Side-chain edits at the interface of a minibinder and a SUKH-4 immunity protein

The target is a SUKH-4 immunity protein from Streptosporangiaceae, or possibly one domain of it. The site considered here is formed mostly by helices and loops, and mixes acidic side chains with arginines and nonpolar patches.

Target sequence: MSPPDIAHHRGLVARWMRDPACVTWCSALDVAQAARCFGADPGAGVPMTFTDAEFEHYDEGRECVVIGSLDGWTLAIEPNGGEARSSGVLAALSRGGRALSLYWNGPVHVELNYAVQGRFVAEVPRSPVADWPAAIRDVVAPHLSGMTFPPDDRWRTDAFTLAARLSGTQLTDRWLETEHLRFVI

The starting design is a 90-residue minibinder that cannot be placed on the target with confidence.

Starting sequence: MKYKGLEYEVVREEYSDSEYDLIKVSVFLKNKEGKIVGRQEAFVVRYRDGEEEVVKIDGIRISKLYGEIELTEEDIEYFKKVLEKVAKEE

Co-folded model of the target and the binder:
Amino acid sequence: MSPPDIAHHRGLVARWMRDPACVTWCSALDVAQAARCFGADPGAGVPMTFTDAEFEHYDEGRECVVIGSLDGWTLAIEPNGGEARSSGVLAALSRGGRALSLYWNGPVHVELNYAVQGRFVAEVPRSPVADWPAAIRDVVAPHLSGMTFPPDDRWRTDAFTLAARLSGTQLTDRWLETEHLRFVI
Amino acid sequence: MKYKGLEYEVVREEYSDSEYDLIKVSVFLKNKEGKIVGRQEAFVVRYRDGEEEVVKIDGIRISKLYGEIELTEEDIEYFKKVLEKVAKEE
Repeated sequence: MSPPDIAHHRGLVARWMRDPACVTWCSALDVAQAARCFGADPGAGVPMTFTDAEFEHYDEGRECVVIGSLDGWTLAIEPNGGEARSSGVLAALSRGGRALSLYWNGPVHVELNYAVQGRFVAEVPRSPVADWPAAIRDVVAPHLSGMTFPPDDRWRTDAFTLAARLSGTQLTDRWLETEHLRFVI
Repeated sequence: MKYKGLEYEVVREEYSDSEYDLIKVSVFLKNKEGKIVGRQEAFVVRYRDGEEEVVKIDGIRISKLYGEIELTEEDIEYFKKVLEKVAKEE
């Protein structure tokens, strides 16, 4: 029987997070500051749900990020994007705190990126925890209970759970059904 | 392409690196104005040792941005078969 938060994130991923995207948890920046790190105009946000931003991208080719507040952190989701994979972008998002991004395009192209206090720390592709760089492995060690990071799509749901534990946040259906600010990038 | 009057487009993409080939097949459903209102995709991963993994996304995701369409289980199964067929083609 999976721990409740692992089961929660498995369901969330199945309902919302199958198409390629990059999700970033940012501890210290607000929405406007995060938008600037993505190269967006922080005054040009448009209210939009994540799903509608996805379809805007499919229809018009629009590169964008949807940013909102989540349990005291700032959450950014790039539909079909990956700007927060960049060491410079994620480092900027980590100023004053921490930032973690989870990127995927299909079942095997998955990576977890981590930055602290303006410095990019690690990029972790889909791999066993034993193979992760020590800098991120030491940070995440207290949060790994019940997670195996298997060599299949469950690696990504474990990564979502890990991000939730590390940040003290929980992404929900309600958050995803709510309009947040979409920024063109 | 059309199915029961519903216009759709199929896109097949292939990506390769040292560890695998990834085939991504997407179906885009369009309304009368040509806007994309639905999407489904499948993946085929081909590893260097010849093993394959096929990953399908159940159901078709529908947009509220440009209006909604309704699909029956029969319609959804039709698009799953389209994805499977195109994913297997070279």

All structures and all gains or losses in binding are computational predictions, untested by experiment. Each trial modifies the best design so far, called the incumbent. Residues belong to the binder unless marked as the target's.

Trial 1 makes Arg39Gln, in strand 4, and is predicted to be beneficial. A defined pose emerges, with Gln39 hydrogen bonding to target Asp19 and resting against target Phe55. A neutral amide of moderate length may fit here more easily than arginine. This design becomes the incumbent.

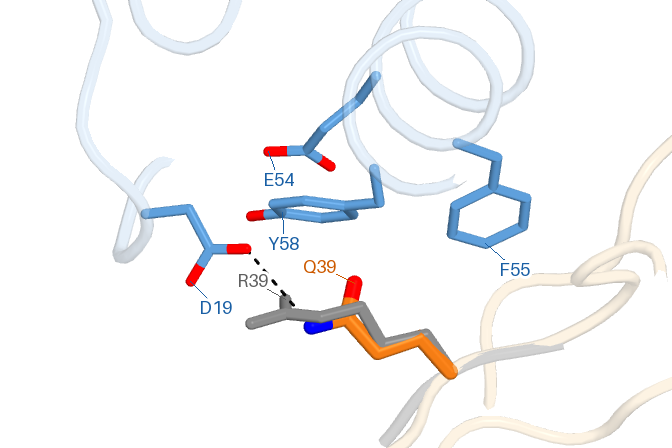
Arg39Gln near target Asp19, Glu54, Phe55 and Tyr58, with the old side chain gray, the new one orange and target residues blue. Here and below, any dashes link polar atoms that lie close in one sampled model; the text counts only contacts that most of the models share.

Trial 2 combines Phe43Gln and Val45Ile in strand 4 with Lys56Phe in strand 5, and is predicted to boost binding greatly. Where Phe43 lay against target Arg18, glutamine hydrogen bonds to that residue's backbone. Val45 and Lys56 had no stable partners, whereas the longer Ile45 reaches target Pro107 and Phe56 grazes target Ala14 and Arg18. Elsewhere, Asp17, Glu19 and Lys64 gain contacts as Leu22 leaves target Pro107. Both hydrogen bonding and nonpolar packing plausibly contribute, though no single edit can be credited. All three are carried forward.

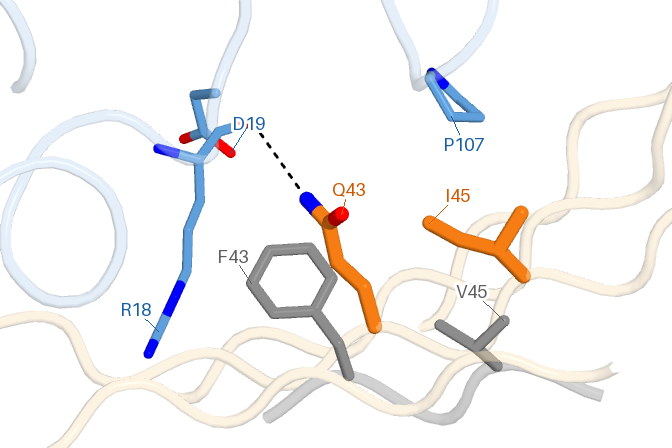
Phe43Gln and Val45Ile beside target Arg18, Asp19 and Pro107.

In trial 3, Ile57Leu in strand 5 and Leu65Lys in a loop are together predicted to be neutral. Leu57 settles on target Arg18, which isoleucine only brushed. Lys65 gives up leucine's packing on target Met48 and Asp52 but keeps the backbone hydrogen bond to the latter. New interactions, including a salt bridge from Arg61 to target Asp19, may offset that loss. The incumbent stays.

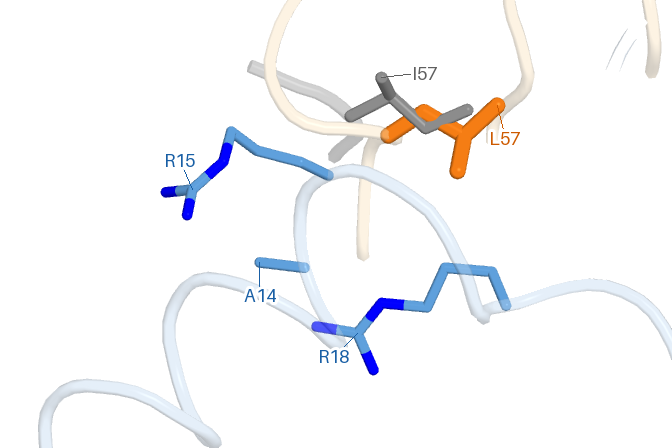
Ile57Leu beside target Ala14, Arg15 and Arg18.

Trial 4 joins Gln43Phe, Arg48Lys and Leu65Lys, a set predicted to be strongly deleterious. Phenylalanine cannot make the side-chain hydrogen bond to the backbone of target Arg18, and Glu19 leaves target Val108. Loop position 48 has no lasting contact either way, and Lys65 behaves as in the neutral trial 3, so the loss of Gln43 is the likeliest cause. None is kept.

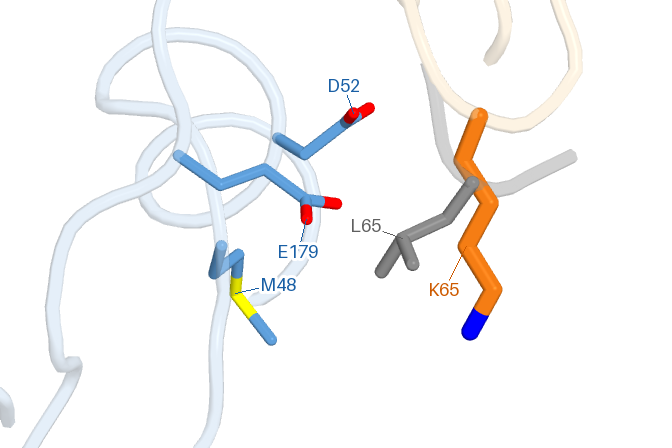
Leu65Lys beside target Met48, Asp52 and Glu179.

Trial 5 pairs the loop edits Ile36Val and Glu51Ser and is predicted to diminish binding sharply. Valine preserves isoleucine's contacts with target Phe55 and Asp59, and position 51 has no steady partner before or after. Glu19 and Lys64 lose their packing on target Val108 and Glu179, respectively, but contacts at the edited positions do not explain the result. The pair is discarded.

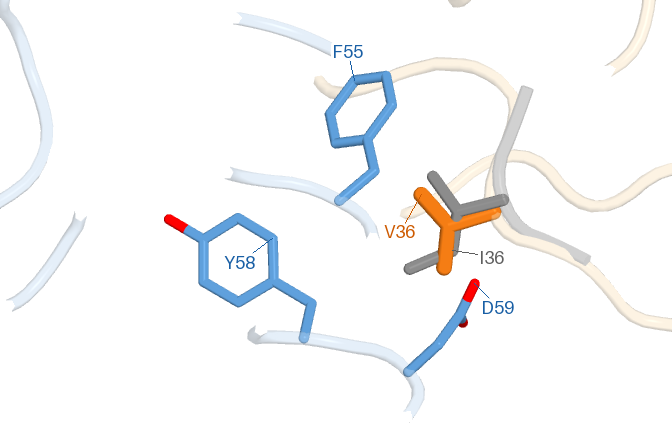
Ile36Val beside target Phe55, Tyr58 and Asp59.

In trial 6, Gln39Pro, Gln43Glu and Ile45Val are predicted to be severely damaging. These positions previously engaged target Asp19, Phe55, Arg18 and Pro107, and no reliable pose remains. Proline may distort strand 4, glutamate cannot donate glutamine's hydrogen bond, and valine has less reach, but their effects cannot be separated. The incumbent stands.

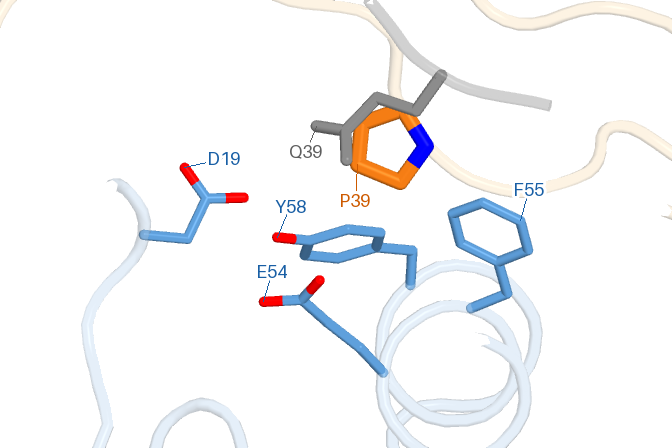
Gln39Pro superposed near target Asp19, Glu54, Phe55 and Tyr58.

Trial 7 introduces the adjacent loop edits Asp58Asn and Gly59Asp, which are predicted to be advantageous. Asn58 packs against target Arg15, which Asp58 only skimmed, and Asp59 touches it lightly where glycine had no stable contact. Ile36 gains packing on target Tyr58 and Phe56 on target Ala14, although Gln39 loses its hydrogen bond to target Asp19. The pair may seat the loop more closely, and both edits enter the incumbent.

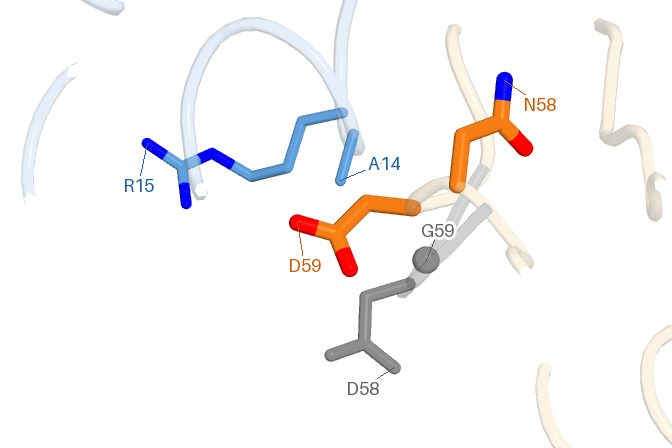
Asp58Asn and Gly59Asp beside target Ala14 and Arg15.

Trial 8, with Asp59Met and Arg61Gly, is predicted to be highly deleterious, and the binder can no longer be placed reliably. Asp59 made only a marginal contact, whereas Arg61, also in a loop, lay against target Trp16 and Phe55 and formed a salt bridge with target Glu54. Glycine offers neither bulk nor charge, making it the more probable cause. Neither edit is retained.

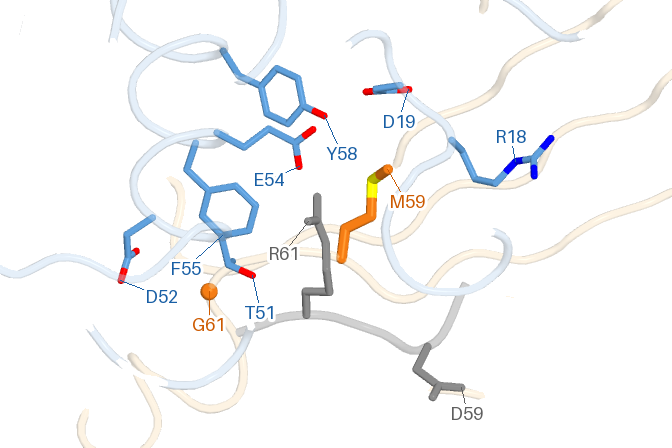
Arg61Gly and Asp59Met superposed near target Arg18, Asp19, Glu54 and Phe55.

In trial 9, Gln39Tyr alone is predicted to diminish binding greatly. Glutamine rested on target Phe55, but tyrosine yields no dependable pose and is rejected. Since the design with arginine here also lacked one, the position may have little room for large side chains.

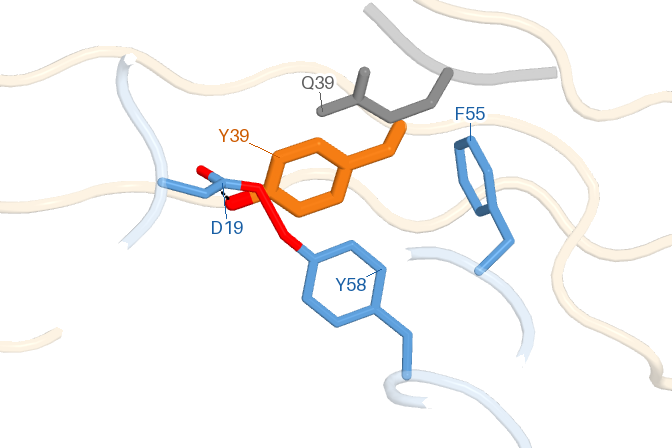
Gln39Tyr beside target Asp19, Phe55 and Tyr58.

Trial 10 combines Phe28His, Glu41Val and Phe56Leu and is predicted to be damaging. In strand 3, His28 scarcely reaches target Tyr58, against which phenylalanine packed. Leu56 keeps target Arg18 but loses target Ala14 and Asp153. Val41, in strand 4, removes a negative charge near target Asp19, and Gln39 and Gln43 gain hydrogen bonds. Reduced aromatic packing may outweigh these gains, or Glu41 may itself be useful. The incumbent is unchanged.

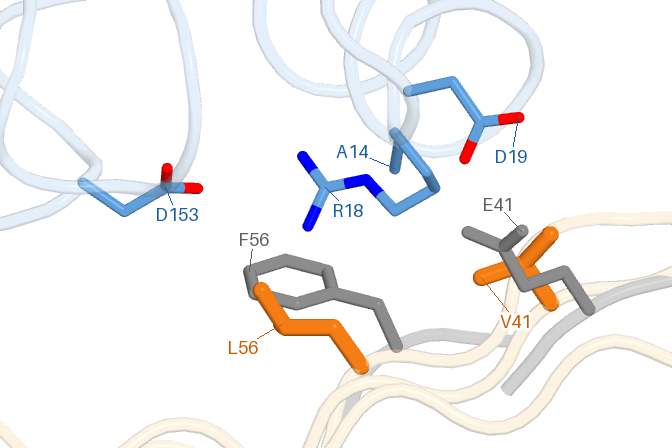
Phe56Leu and Glu41Val beside target Ala14, Arg18, Asp19 and Asp153.

Trial 11 makes Asp17Asn, in strand 2, and is predicted to be deleterious. The hydrogen bond to target His109 disappears, as does the packing of Lys64 on target Glu179. Because the two side chains are similar in size, the charged carboxylate is probably the better partner for histidine. Asp17 stays.

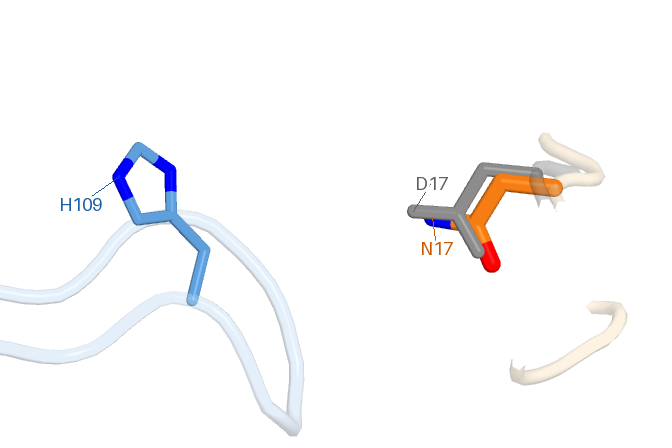
Asp17Asn beside target His109.

In trial 12, Tyr47Phe, Arg61Pro and Lys64Arg are predicted to be very damaging, and the pose changes. Tyr47, in strand 4, lay against target Pro107, Val108 and Asp152 and hydrogen bonded to the backbone of target Asp153. Phe47, lacking the hydroxyl, sits instead on target Arg10 and Ala14. Pro61 loses arginine's contacts, and Arg64, in a loop, only grazes target Asp52. Several anchors seem to fail together, and the set is dropped.

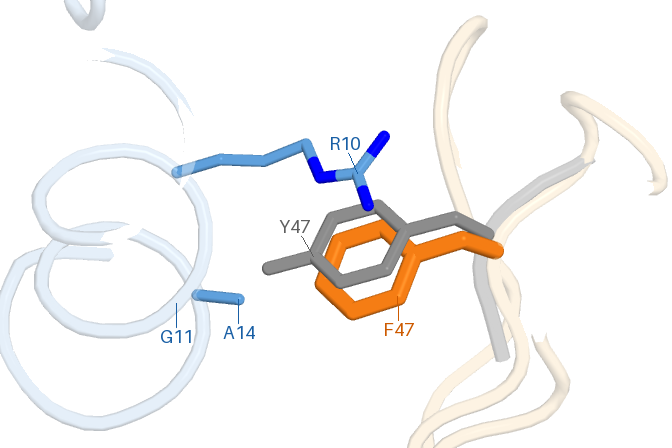
Tyr47Phe superposed near target Arg10, Gly11 and Ala14.

Trial 13 tests Glu41Leu, which is predicted to diminish binding severely. Although leucine removes an apparent repulsion with target Asp19, no credible pose survives, a result the contacts do not explain. Both nonpolar replacements tried here accompany a predicted loss, suggesting a need for polarity. Glu41 is retained.

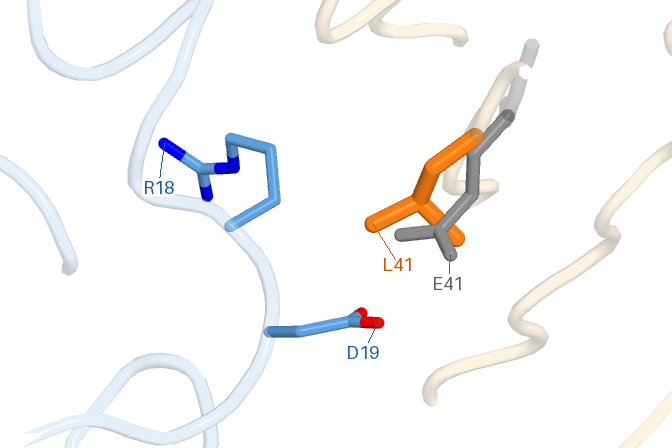
Glu41Leu superposed near target Arg18 and Asp19.

Trial 14 isolates Lys64Arg, and it is predicted to be strongly deleterious. Lysine packed against target Thr49 and Glu179 and made a backbone hydrogen bond to target Asp52, whereas arginine merely brushes that aspartate. Tyr47 and Phe56 also lose some packing. With charge conserved, the broader guanidinium group appears to fit poorly, and Lys64 remains.

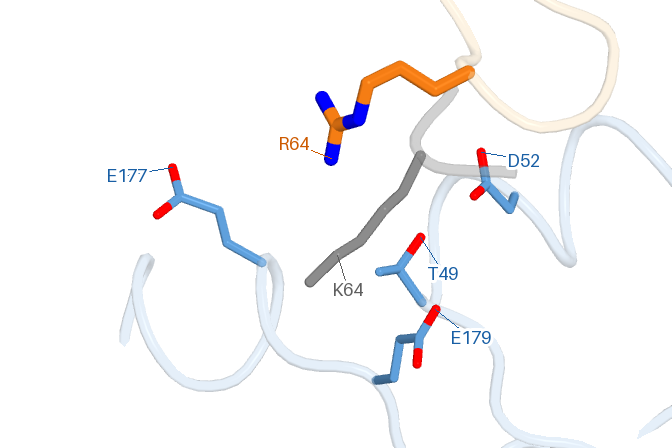
Lys64Arg beside target Thr49, Asp52, Glu177 and Glu179.

In trial 15, Glu19Tyr and Ile36Val are predicted to be highly damaging. Loop residue 19 exchanges a salt bridge with target Arg126 and packing on target Val108 for contact with target Pro151. Val36 keeps isoleucine's partners, while Tyr47 and Phe56 lose contacts and Lys35, Leu65 and Tyr66 gain them. The lost salt bridge is a plausible cause, but Ile36Val also accompanied the large predicted loss in trial 5 and may contribute. Neither is adopted.

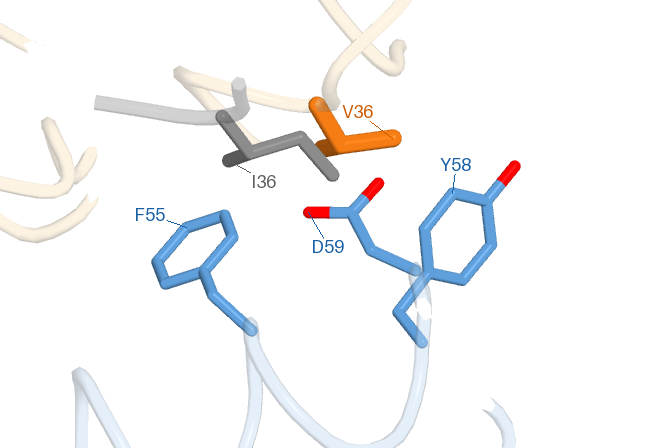
Ile36Val with target Phe55, Tyr58 and Asp59.

The best design overall is that of trial 7, carrying Arg39Gln, Phe43Gln, Val45Ile, Lys56Phe, Asp58Asn and Gly59Asp. It has a confidently modelled interface and is predicted to bind far better than the start.

Final sequence: MKYKGLEYEVVREEYSDSEYDLIKVSVFLKNKEGKIVGQQEAQVIRYRDGEEEVVFINDIRISKLYGEIELTEEDIEYFKKVLEKVAKEE

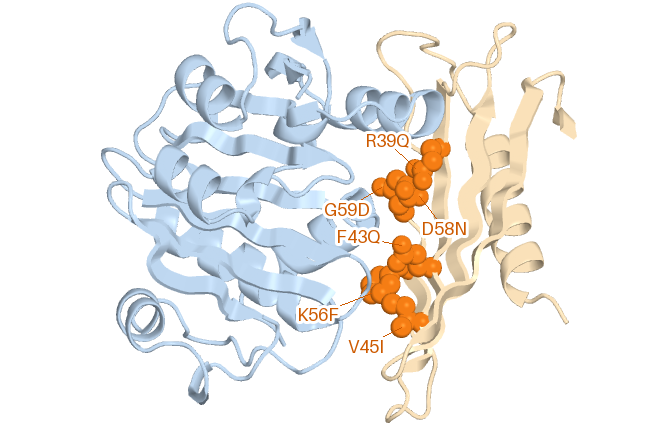
The final complex, with the target pale blue, the binder pale orange and side chains that differ from the start as orange spheres.

Against this target, the predictions favor a sheet that combines polar side chains with nonpolar packing. Single edits give the firmest evidence: glutamine at 39 beside target Phe55, a carboxylate at 17 for target His109, glutamate at 41 despite the neighboring like charge, and lysine at loop position 64. Combined edits support a hydrogen bond donor at 43 for target Arg18, isoleucine at 45 and tyrosine at 47 around target Pro107, and phenylalanines at 28 and 56. In the loops, they point to Ile36, to Asn58 and Asp59 near target Arg15, and to Glu19 and Arg61 as partners for target Arg126 and Glu54, respectively. The predictions disfavor large side chains at 39, nonpolar ones at 41 and probably glycine or proline at 61, and they caution against assuming that a conservative substitution is harmless.